Antibody Fv designs against a Weaselvirus helix-turn-helix DNA binding domain protein

Target sequence: MDKLKVERSYSYGRHTFVWDETVLLKRSTIDRWVRRWRARAKEDAFTFVQDNRNADGIGSVELHYYFHGVPNARRMDIMEAG

Starting VH and VL, each numbered sequentially: VH: QVQLLQGGAGLLKPSETLSLTCAVYGGSLSDYNWSWIRQPPGKGLEWIGEILPSGRTYYNPSLESRISISVDTSKNQVFLRVRFVTAADTAVYFCSGGRARSPDSAALAIWGQGTMVTVSS VL: DIVMTQSPLSLPVTPGEPASISCRSSQSLLVFEDLNLLVWYLQKPGQAPHLLIYLGSNRFSGVPGRFSGSGSGTDFTLKISRVEVEDVGVYYCMQASDDTSTFGQGTKLEIK

A model of the two together, with the target as the first chain:
Amino acid sequence: MDKLKVERSYSYGRHTFVWDETVLLKRSTIDRWVRRWRARAKEDAFTFVQDNRNADGIGSVELHYYFHGVPNARRMDIMEAG
Amino acid sequence: QVQLLQGGAGLLKPSETLSLTCAVYGGSLSDYNWSWIRQPPGKGLEWIGEILPSGRTYYNPSLESRISISVDTSKNQVFLRVRFVTAADTAVYFCSGGRARSPDSAALAIWGQGTMVTVSS
Amino acid sequence: DIVMTQSPLSLPVTPGEPASISCRSSQSLLVFEDLNLLVWYLQKPGQAPHLLIYLGSNRFSGVPGRFSGSGSGTDFTLKISRVEVEDVGVYYCMQASDDTSTFGQGTKLEIK
């Protein structure tokens, strides 16, 4: 299986919340989540995706958006499966 | 288990600088946000500020002009300085830590024993 | 700045009975659609505070199941289903939703 290790985190101001331990996800699952995030960004001028993955799909992807006037970020850190 | 051991001044005169130390045992400074909290005798808790692993600081606006929080990674220590103290700064001072990357990262999970600081009138 | 208001400030209770402590913030503490940046602490006599509840409702590791947190936005409640003698002390709520943290005034829980 073409799986990668993913750590998900949520950032708000001075805080970083890490809800899940690192999980193994298929590359296709990661790509599907990024597509959903890009779709949200097309619907809202203040929402954007920052995709810093390399050619091997390793790196980070962030979704930045507002909720009730407060800036939020969701982040995946994507690493080789050991 | 991470333990915090506090040290520093106990009795000060007005206008002096309060300097407090928090030594961290059993853990790395970079895994935590470090905070200082004070409690005047018989009164409630007041948040002073915090320092993140990046070195970025956040301070209580009412104290910001007089305080600094810093770390020494080689000694695994956190510091508080409060300049130009007055009797109003008399309090027990606590250092505290919250895990920088966790579900409880906004909470203060680890506390030092407290240091009593008295500023004479 | 966000103001945190606790009530009551003094709470005499009989062991075995429930207790309820209210905390209200001057601004909403809700972020990420469902996270409330509200924390509860207990300071037992002669001790430093210790963490009870984070994010409004999550019990910290090792905290007895009789403690529960609820509420959202601006209104929060800490409940103790059956008070024990070891629960005496001062309970503080704290907001952490902006660049500062702010404690409520504290609620002193006493055995009557």

All structures and binding effects described here were computed, and would need confirming by experiment.

Design 1. VH Arg101Asn, Ser102Arg, Ser105Val and Ala106Asn recast CDR-H3. Arg101 had formed a salt bridge with target Glu7 and lain against Thr16 and Val18. VH Ser102 and Ser105 had hydrogen-bonded to the backbone of target Val18 and Thr16 respectively, and VH Ala106 had touched target His15 and Phe17. With these edits, the binder was predicted to bind far less readily. No reliable pose emerged, so the cause was unclear, and the starting design remained the running best.

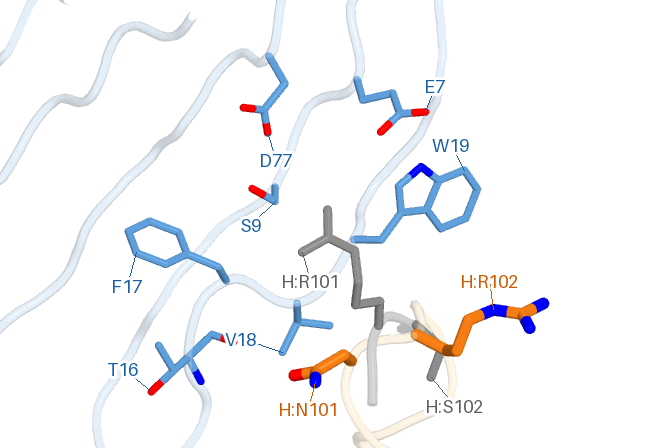
VH Arg101Asn and Ser102Arg near target Glu7, Thr16 and Val18, with old side chains gray, new ones orange and target residues blue. These views use one predicted model apiece and draw its polar contacts as dashes; the text goes by what most predictions agree on, which may be fewer bonds.

Design 2. VH Ser105Pro and VL Asp98Glu replaced the serine bonded to target Thr16 and a CDR-L3 aspartate whose backbone bonded to target Arg14. Their predicted effect, judged against the running best, was about neutral. VH Pro105 rested on target His15, Thr16 and Phe17, while VH Ala106 lost its contacts. VL Glu98 kept a backbone bond to target Arg14, hydrogen-bonded to Tyr12 and reached Val70. Gains and losses may have cancelled, and neither edit was kept.

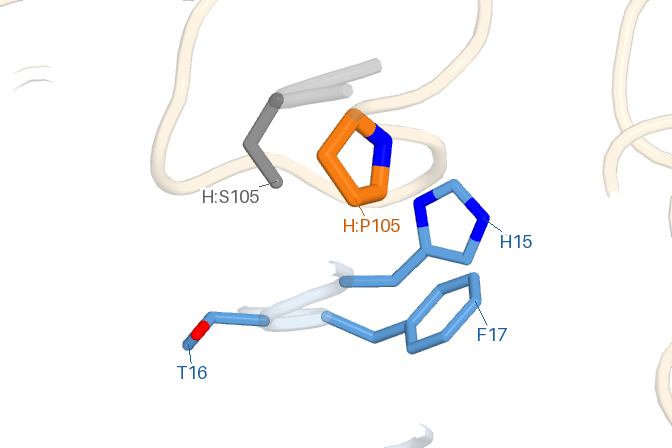
VH Ser105Pro beside target His15, Thr16 and Phe17.

Design 3. VL Val31Met lengthened a CDR-L1 side chain that had touched target Tyr12. It left predicted affinity essentially unchanged. Methionine also reached target Phe17, but VL Ser97 lost its backbone bond to target Tyr12, perhaps offsetting the extra hydrophobic contact. Valine stayed.

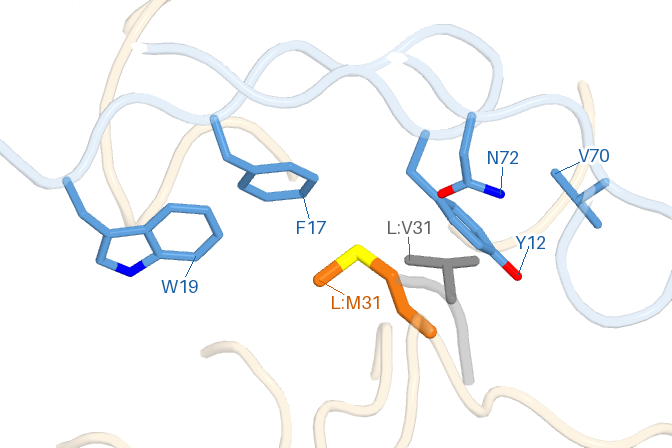
VL Val31Met near target Tyr12, Phe17 and Trp19.

Design 4. VL Asp98Thr removed the charge from the residue whose backbone bonded to target Arg14. Carrying it, the binder was expected to attach about as firmly as the running best. Threonine made the same backbone bond, suggesting that the aspartate's charge had contributed little. The edit was not adopted.

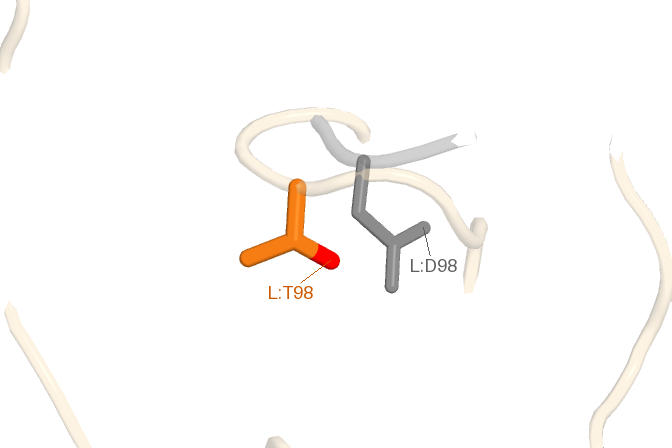
VL Asp98Thr, with no target residue near enough to be drawn.

Design 5. VL Leu55Thr put a smaller, more polar residue in CDR-L2, where leucine had met target Phe17. According to the prediction, the variant bound much like the running best. Threonine made no lasting contact, and VL Glu33 lost its hydrogen bond to target Tyr65. VL Leu35 picked up target Phe17, possibly covering for the missing leucine. The edit was set aside.

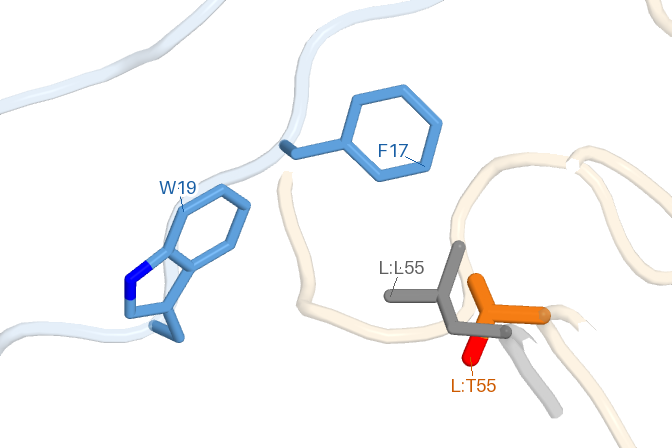
VL Leu55Thr beside target Phe17 and Trp19.

Design 6. VH Ser102Val, at the backbone link to target Val18, came with VL Val31Ile, Phe32Tyr and Leu35Tyr. VL Val31 had touched target Tyr12, VL Leu35 target Trp19, and VL Phe32 target Tyr10, Ser11, Tyr12, Phe17 and Asn72. Set against the running best, the variant was predicted to bind more weakly. Its pose was uncertain. Every replacement was larger, so crowding was plausible but unproven, and none was kept.

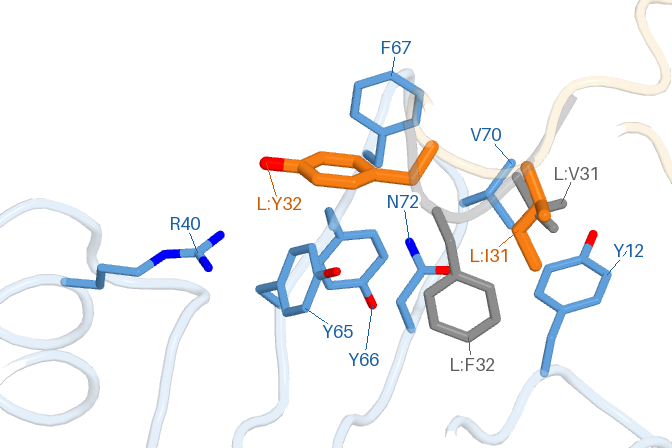
VL Phe32Tyr and Val31Ile, laid onto the earlier design's pose, near target Tyr12, Tyr65, Phe67 and Asn72.

Design 7. The edits were VH Tyr58Trp, Ala100Gly, Ser105Asn and Ala106Ser. Tyr58, in CDR-H2, had lain against target Arg14. VH Ala100 had grazed target Thr16, VH Ser105 had bonded to that residue's backbone, and VH Ala106 had touched target His15 and Phe17. So edited, the binder was computed to bind far less readily. Without a dependable pose, no single edit could be blamed, and all were dropped.

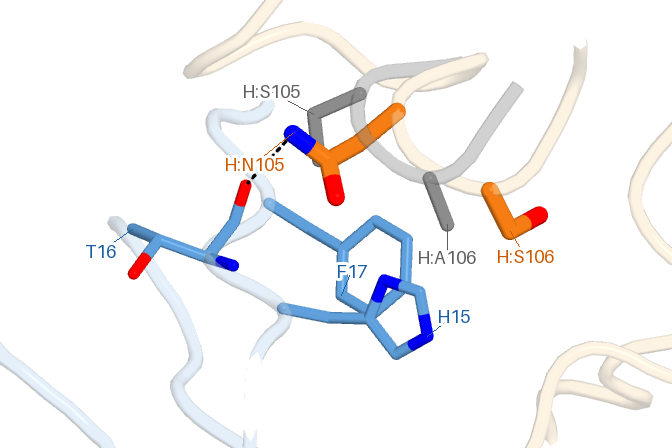
VH Ser105Asn and Ala106Ser beside target His15, Thr16 and Phe17.

Design 8. VL Leu30Gln made a polar residue of the CDR-L1 leucine resting on target Phe67. The predicted effect on binding was an improvement, and this became the running best. Glutamine only brushed target Phe67, VL Phe32 lost target Ser11 and Asn72, and VL Glu33 lost its bond to target Tyr65. These losses did not explain the gain.

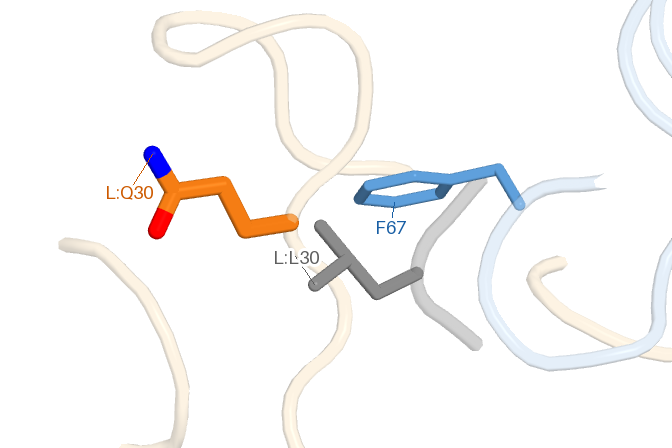
VL Leu30Gln beside target Phe67.

Design 9. VH Ser105Gly removed the side chain that hydrogen-bonded to the backbone of target Thr16. It lowered predicted affinity. Glycine made no stable contact, and VH Ala106 lost target Phe17. Since proline had been tolerated in design 2, albeit with another edit, the position probably needed either the hydrogen bond or close packing, and flexible glycine offered neither. Serine stayed.

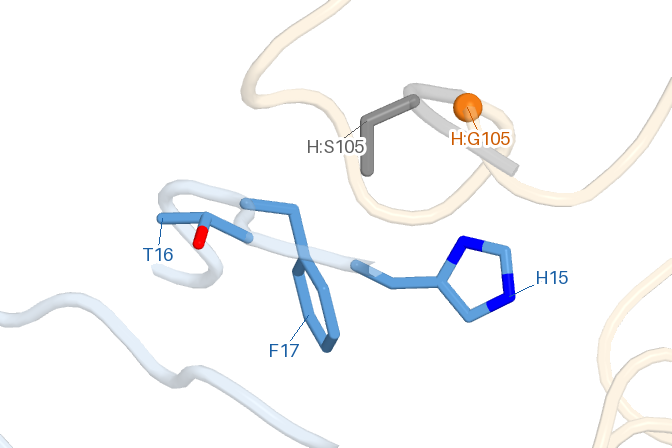
VH Ser105Gly beside target His15, Thr16 and Phe17.

Design 10. VH Ser102Ala and VL Leu35Ile changed the residue paired with the backbone of target Val18 and the leucine on target Trp19. Carrying both, the binder was expected to attach with roughly equal firmness. VH Ala102 preserved the backbone bond, which needed no hydroxyl. VL Ile35 kept target Trp19 and added Tyr10, while VH Leu52 gained target Arg14 and VH Ser105 gained target Phe17. The added contacts brought no evident benefit, and neither edit was retained.

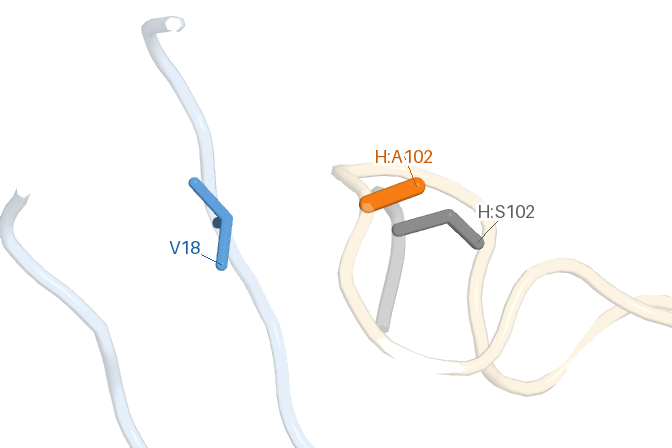
VH Ser102Ala beside target Val18.

Design 11. VH Arg101Lys kept the positive charge that paired with target Glu7, on a side chain that had also lain across Thr16 and Val18. According to the prediction, the variant bound worse than the running best. Lysine preserved all these interactions, so the contacts did not account for the drop. Arginine's broader, flat end may have covered the strand better. The edit was discarded.

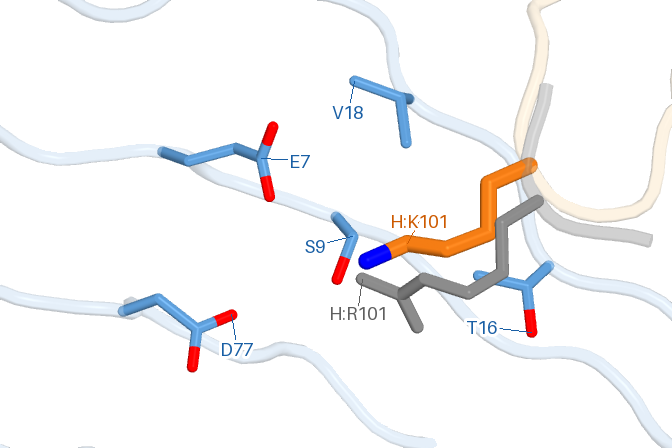
VH Arg101Lys near target Glu7, Thr16 and Val18.

Design 12. VH Ser102Arg and Ala106Gln were combined with VL Leu55Val and Ser101Val. VH Ser102 had bonded to the backbone of target Val18, and VH Ala106 had touched target His15 and Phe17. VL Leu55 had met target Phe17 and Trp19, and VL Ser101 had hydrogen-bonded to target Arg14. Beside the running best, the variant was predicted to bind far more weakly, and was dropped. No trustworthy pose was found. As in design 1, larger residues at VH 102 and 106 may have crowded the target strand, though neither was tested alone.

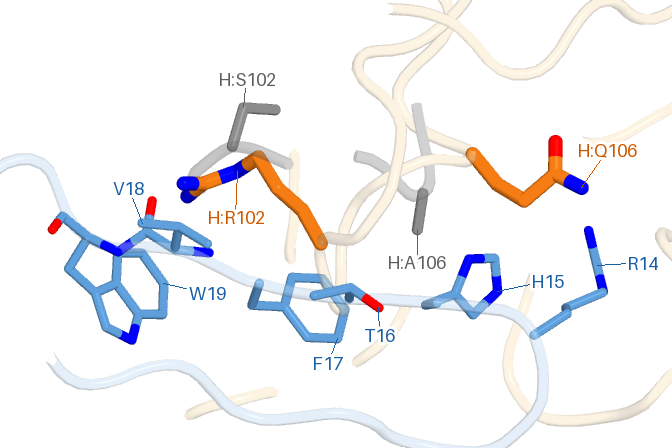
VH Ser102Arg and Ala106Gln, laid onto the earlier design's pose, along target Arg14 to Trp19.

Design 13. The edits were VL Phe32Pro and Asp98Glu. In the running best, Phe32 had rested on target Tyr10, and VL Asp98 had bonded through its backbone to target Arg14. With this pair, the binder was predicted to bind far more readily, and it became the running best. VL Pro32 nestled against target Tyr10, Tyr65 and Phe67. VL Glu98 kept a backbone bond to target Arg14 and reached Tyr12 and Val70, and VL Glu33 gained target Tyr10. Proline may have stiffened CDR-L1 in a shape suited to these aromatic rings. Glu98 had appeared without a net gain in design 2, but alongside a different edit, so the credit stayed with the pair.

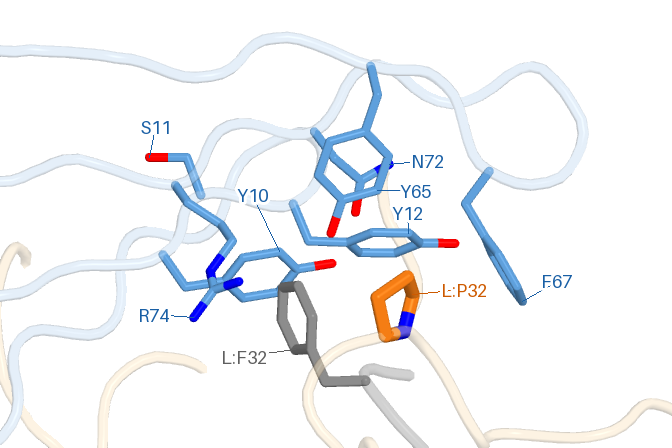
VL Phe32Pro among target Tyr10, Tyr12, Tyr65 and Phe67.

Design 14. VH Arg56Lys and Arg101Phe came with VL Gln30Leu, a reversion, and Val31Thr. VH Arg56 had made no lasting contact, while VH Arg101 had paired with target Glu7 and touched Val18. VL Gln30 had grazed target Phe67, and VL Val31 had met target Tyr12 and Phe67. The computed effect was an improvement, and all four edits entered the running best. VH Phe101 gave up the salt bridge but covered target Thr16 and Val18. VL Thr31 hydrogen-bonded to target Tyr10 and lay against it and Tyr12, while VL Glu33 regained its bond to target Tyr65. VH Lys56 and VL Leu30 made little or no contact. Flat packing on the strand and the new hydrogen bonds were plausible contributors, though no edit was isolated.

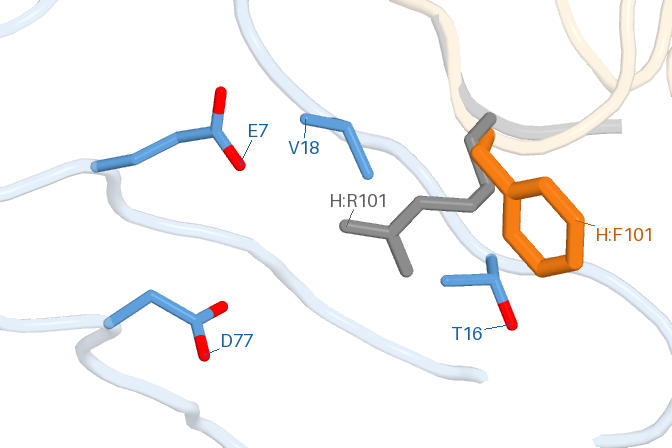
VH Arg101Phe near target Glu7, Thr16 and Val18.

Design 15. The edits were VH Arg99Tyr, Phe101Tyr, Ser102Thr and Ser105Asp. Arg99 had skimmed target Asp20, and VH Phe101 had covered target Thr16 and Val18. VH Ser102 and Ser105 had bonded to the backbone of target Val18 and Thr16 respectively. Together the edits lowered predicted affinity, and none was kept. VH Tyr99 made no stable contact, VH Tyr101 lost target Val18, and VH Thr102 held its backbone bond. VH Asp105 traded the bond to target Thr16 for one to His15, while touching Thr16 and Phe17. Reduced packing on target Val18, or a partly buried charge beside Phe17, may have been the cost.

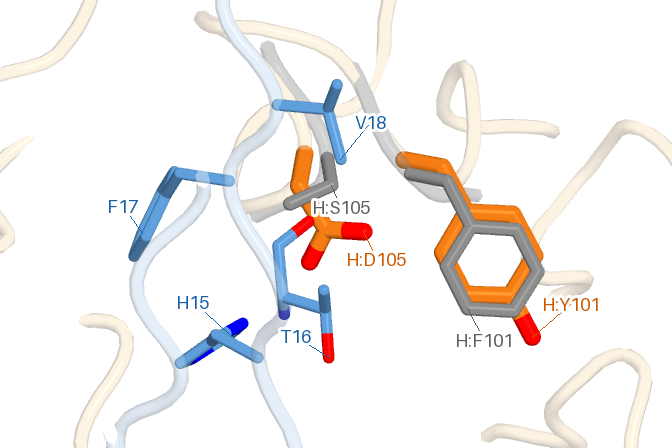
VH Ser105Asp and Phe101Tyr beside target His15, Thr16, Phe17 and Val18.

Design 14 was the best overall, with a confidently modelled interface and far better predicted binding than the start. It carried VH Arg56Lys and Arg101Phe and VL Val31Thr, Phe32Pro and Asp98Glu.

Its sequences were: VH: QVQLLQGGAGLLKPSETLSLTCAVYGGSLSDYNWSWIRQPPGKGLEWIGEILPSGKTYYNPSLESRISISVDTSKNQVFLRVRFVTAADTAVYFCSGGRAFSPDSAALAIWGQGTMVTVSS VL: DIVMTQSPLSLPVTPGEPASISCRSSQSLLTPEDLNLLVWYLQKPGQAPHLLIYLGSNRFSGVPGRFSGSGSGTDFTLKISRVEVEDVGVYYCMQASEDTSTFGQGTKLEIK

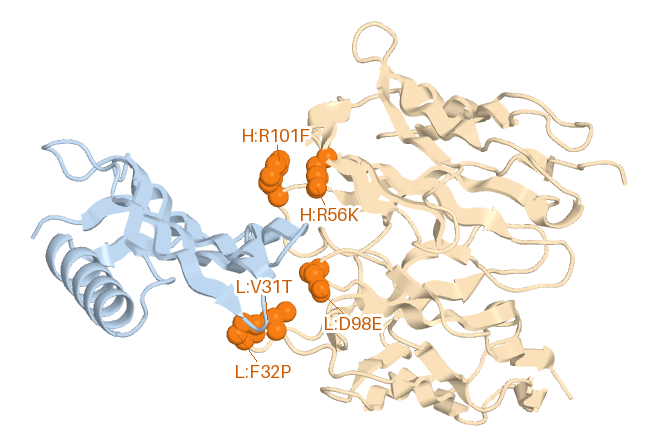
The whole final complex, with the target pale blue, the binder pale orange and side chains that differ from the start as orange spheres.

The predictions favored a binder that followed the target from Arg14 to Trp19. Target Arg14 was held by an acid at VH Glu50, a ring at VH Tyr58, a hydroxyl at VL Ser101 and the CDR-L3 backbone. Along the strand, small residues suited VH 102, 105 and 106, with Ser102 and Ser105 bonding to the target backbone. Phenylalanine at VH 101 covered target Thr16 and Val18, and the salt bridge to Glu7 appeared dispensable.

On the target's aromatic face, the predictions favored VL Thr31 and Pro32, compact residues set among target Tyr10, Tyr12, Tyr65 and Phe67. VL Glu33 paired with target Arg74, and VL Glu98 reached target Tyr12 and Val70. Leucines at VL 35, 37 and 55 covered target Phe17, though VL 55 tolerated threonine. The clearest edits to avoid were glycine at VH 105 and lysine at VH 101, each unfavorable alone. Enlarging several CDR-L1 residues together, or enlarging VH 102, 105 or 106 amid other edits, also tended to weaken predicted binding.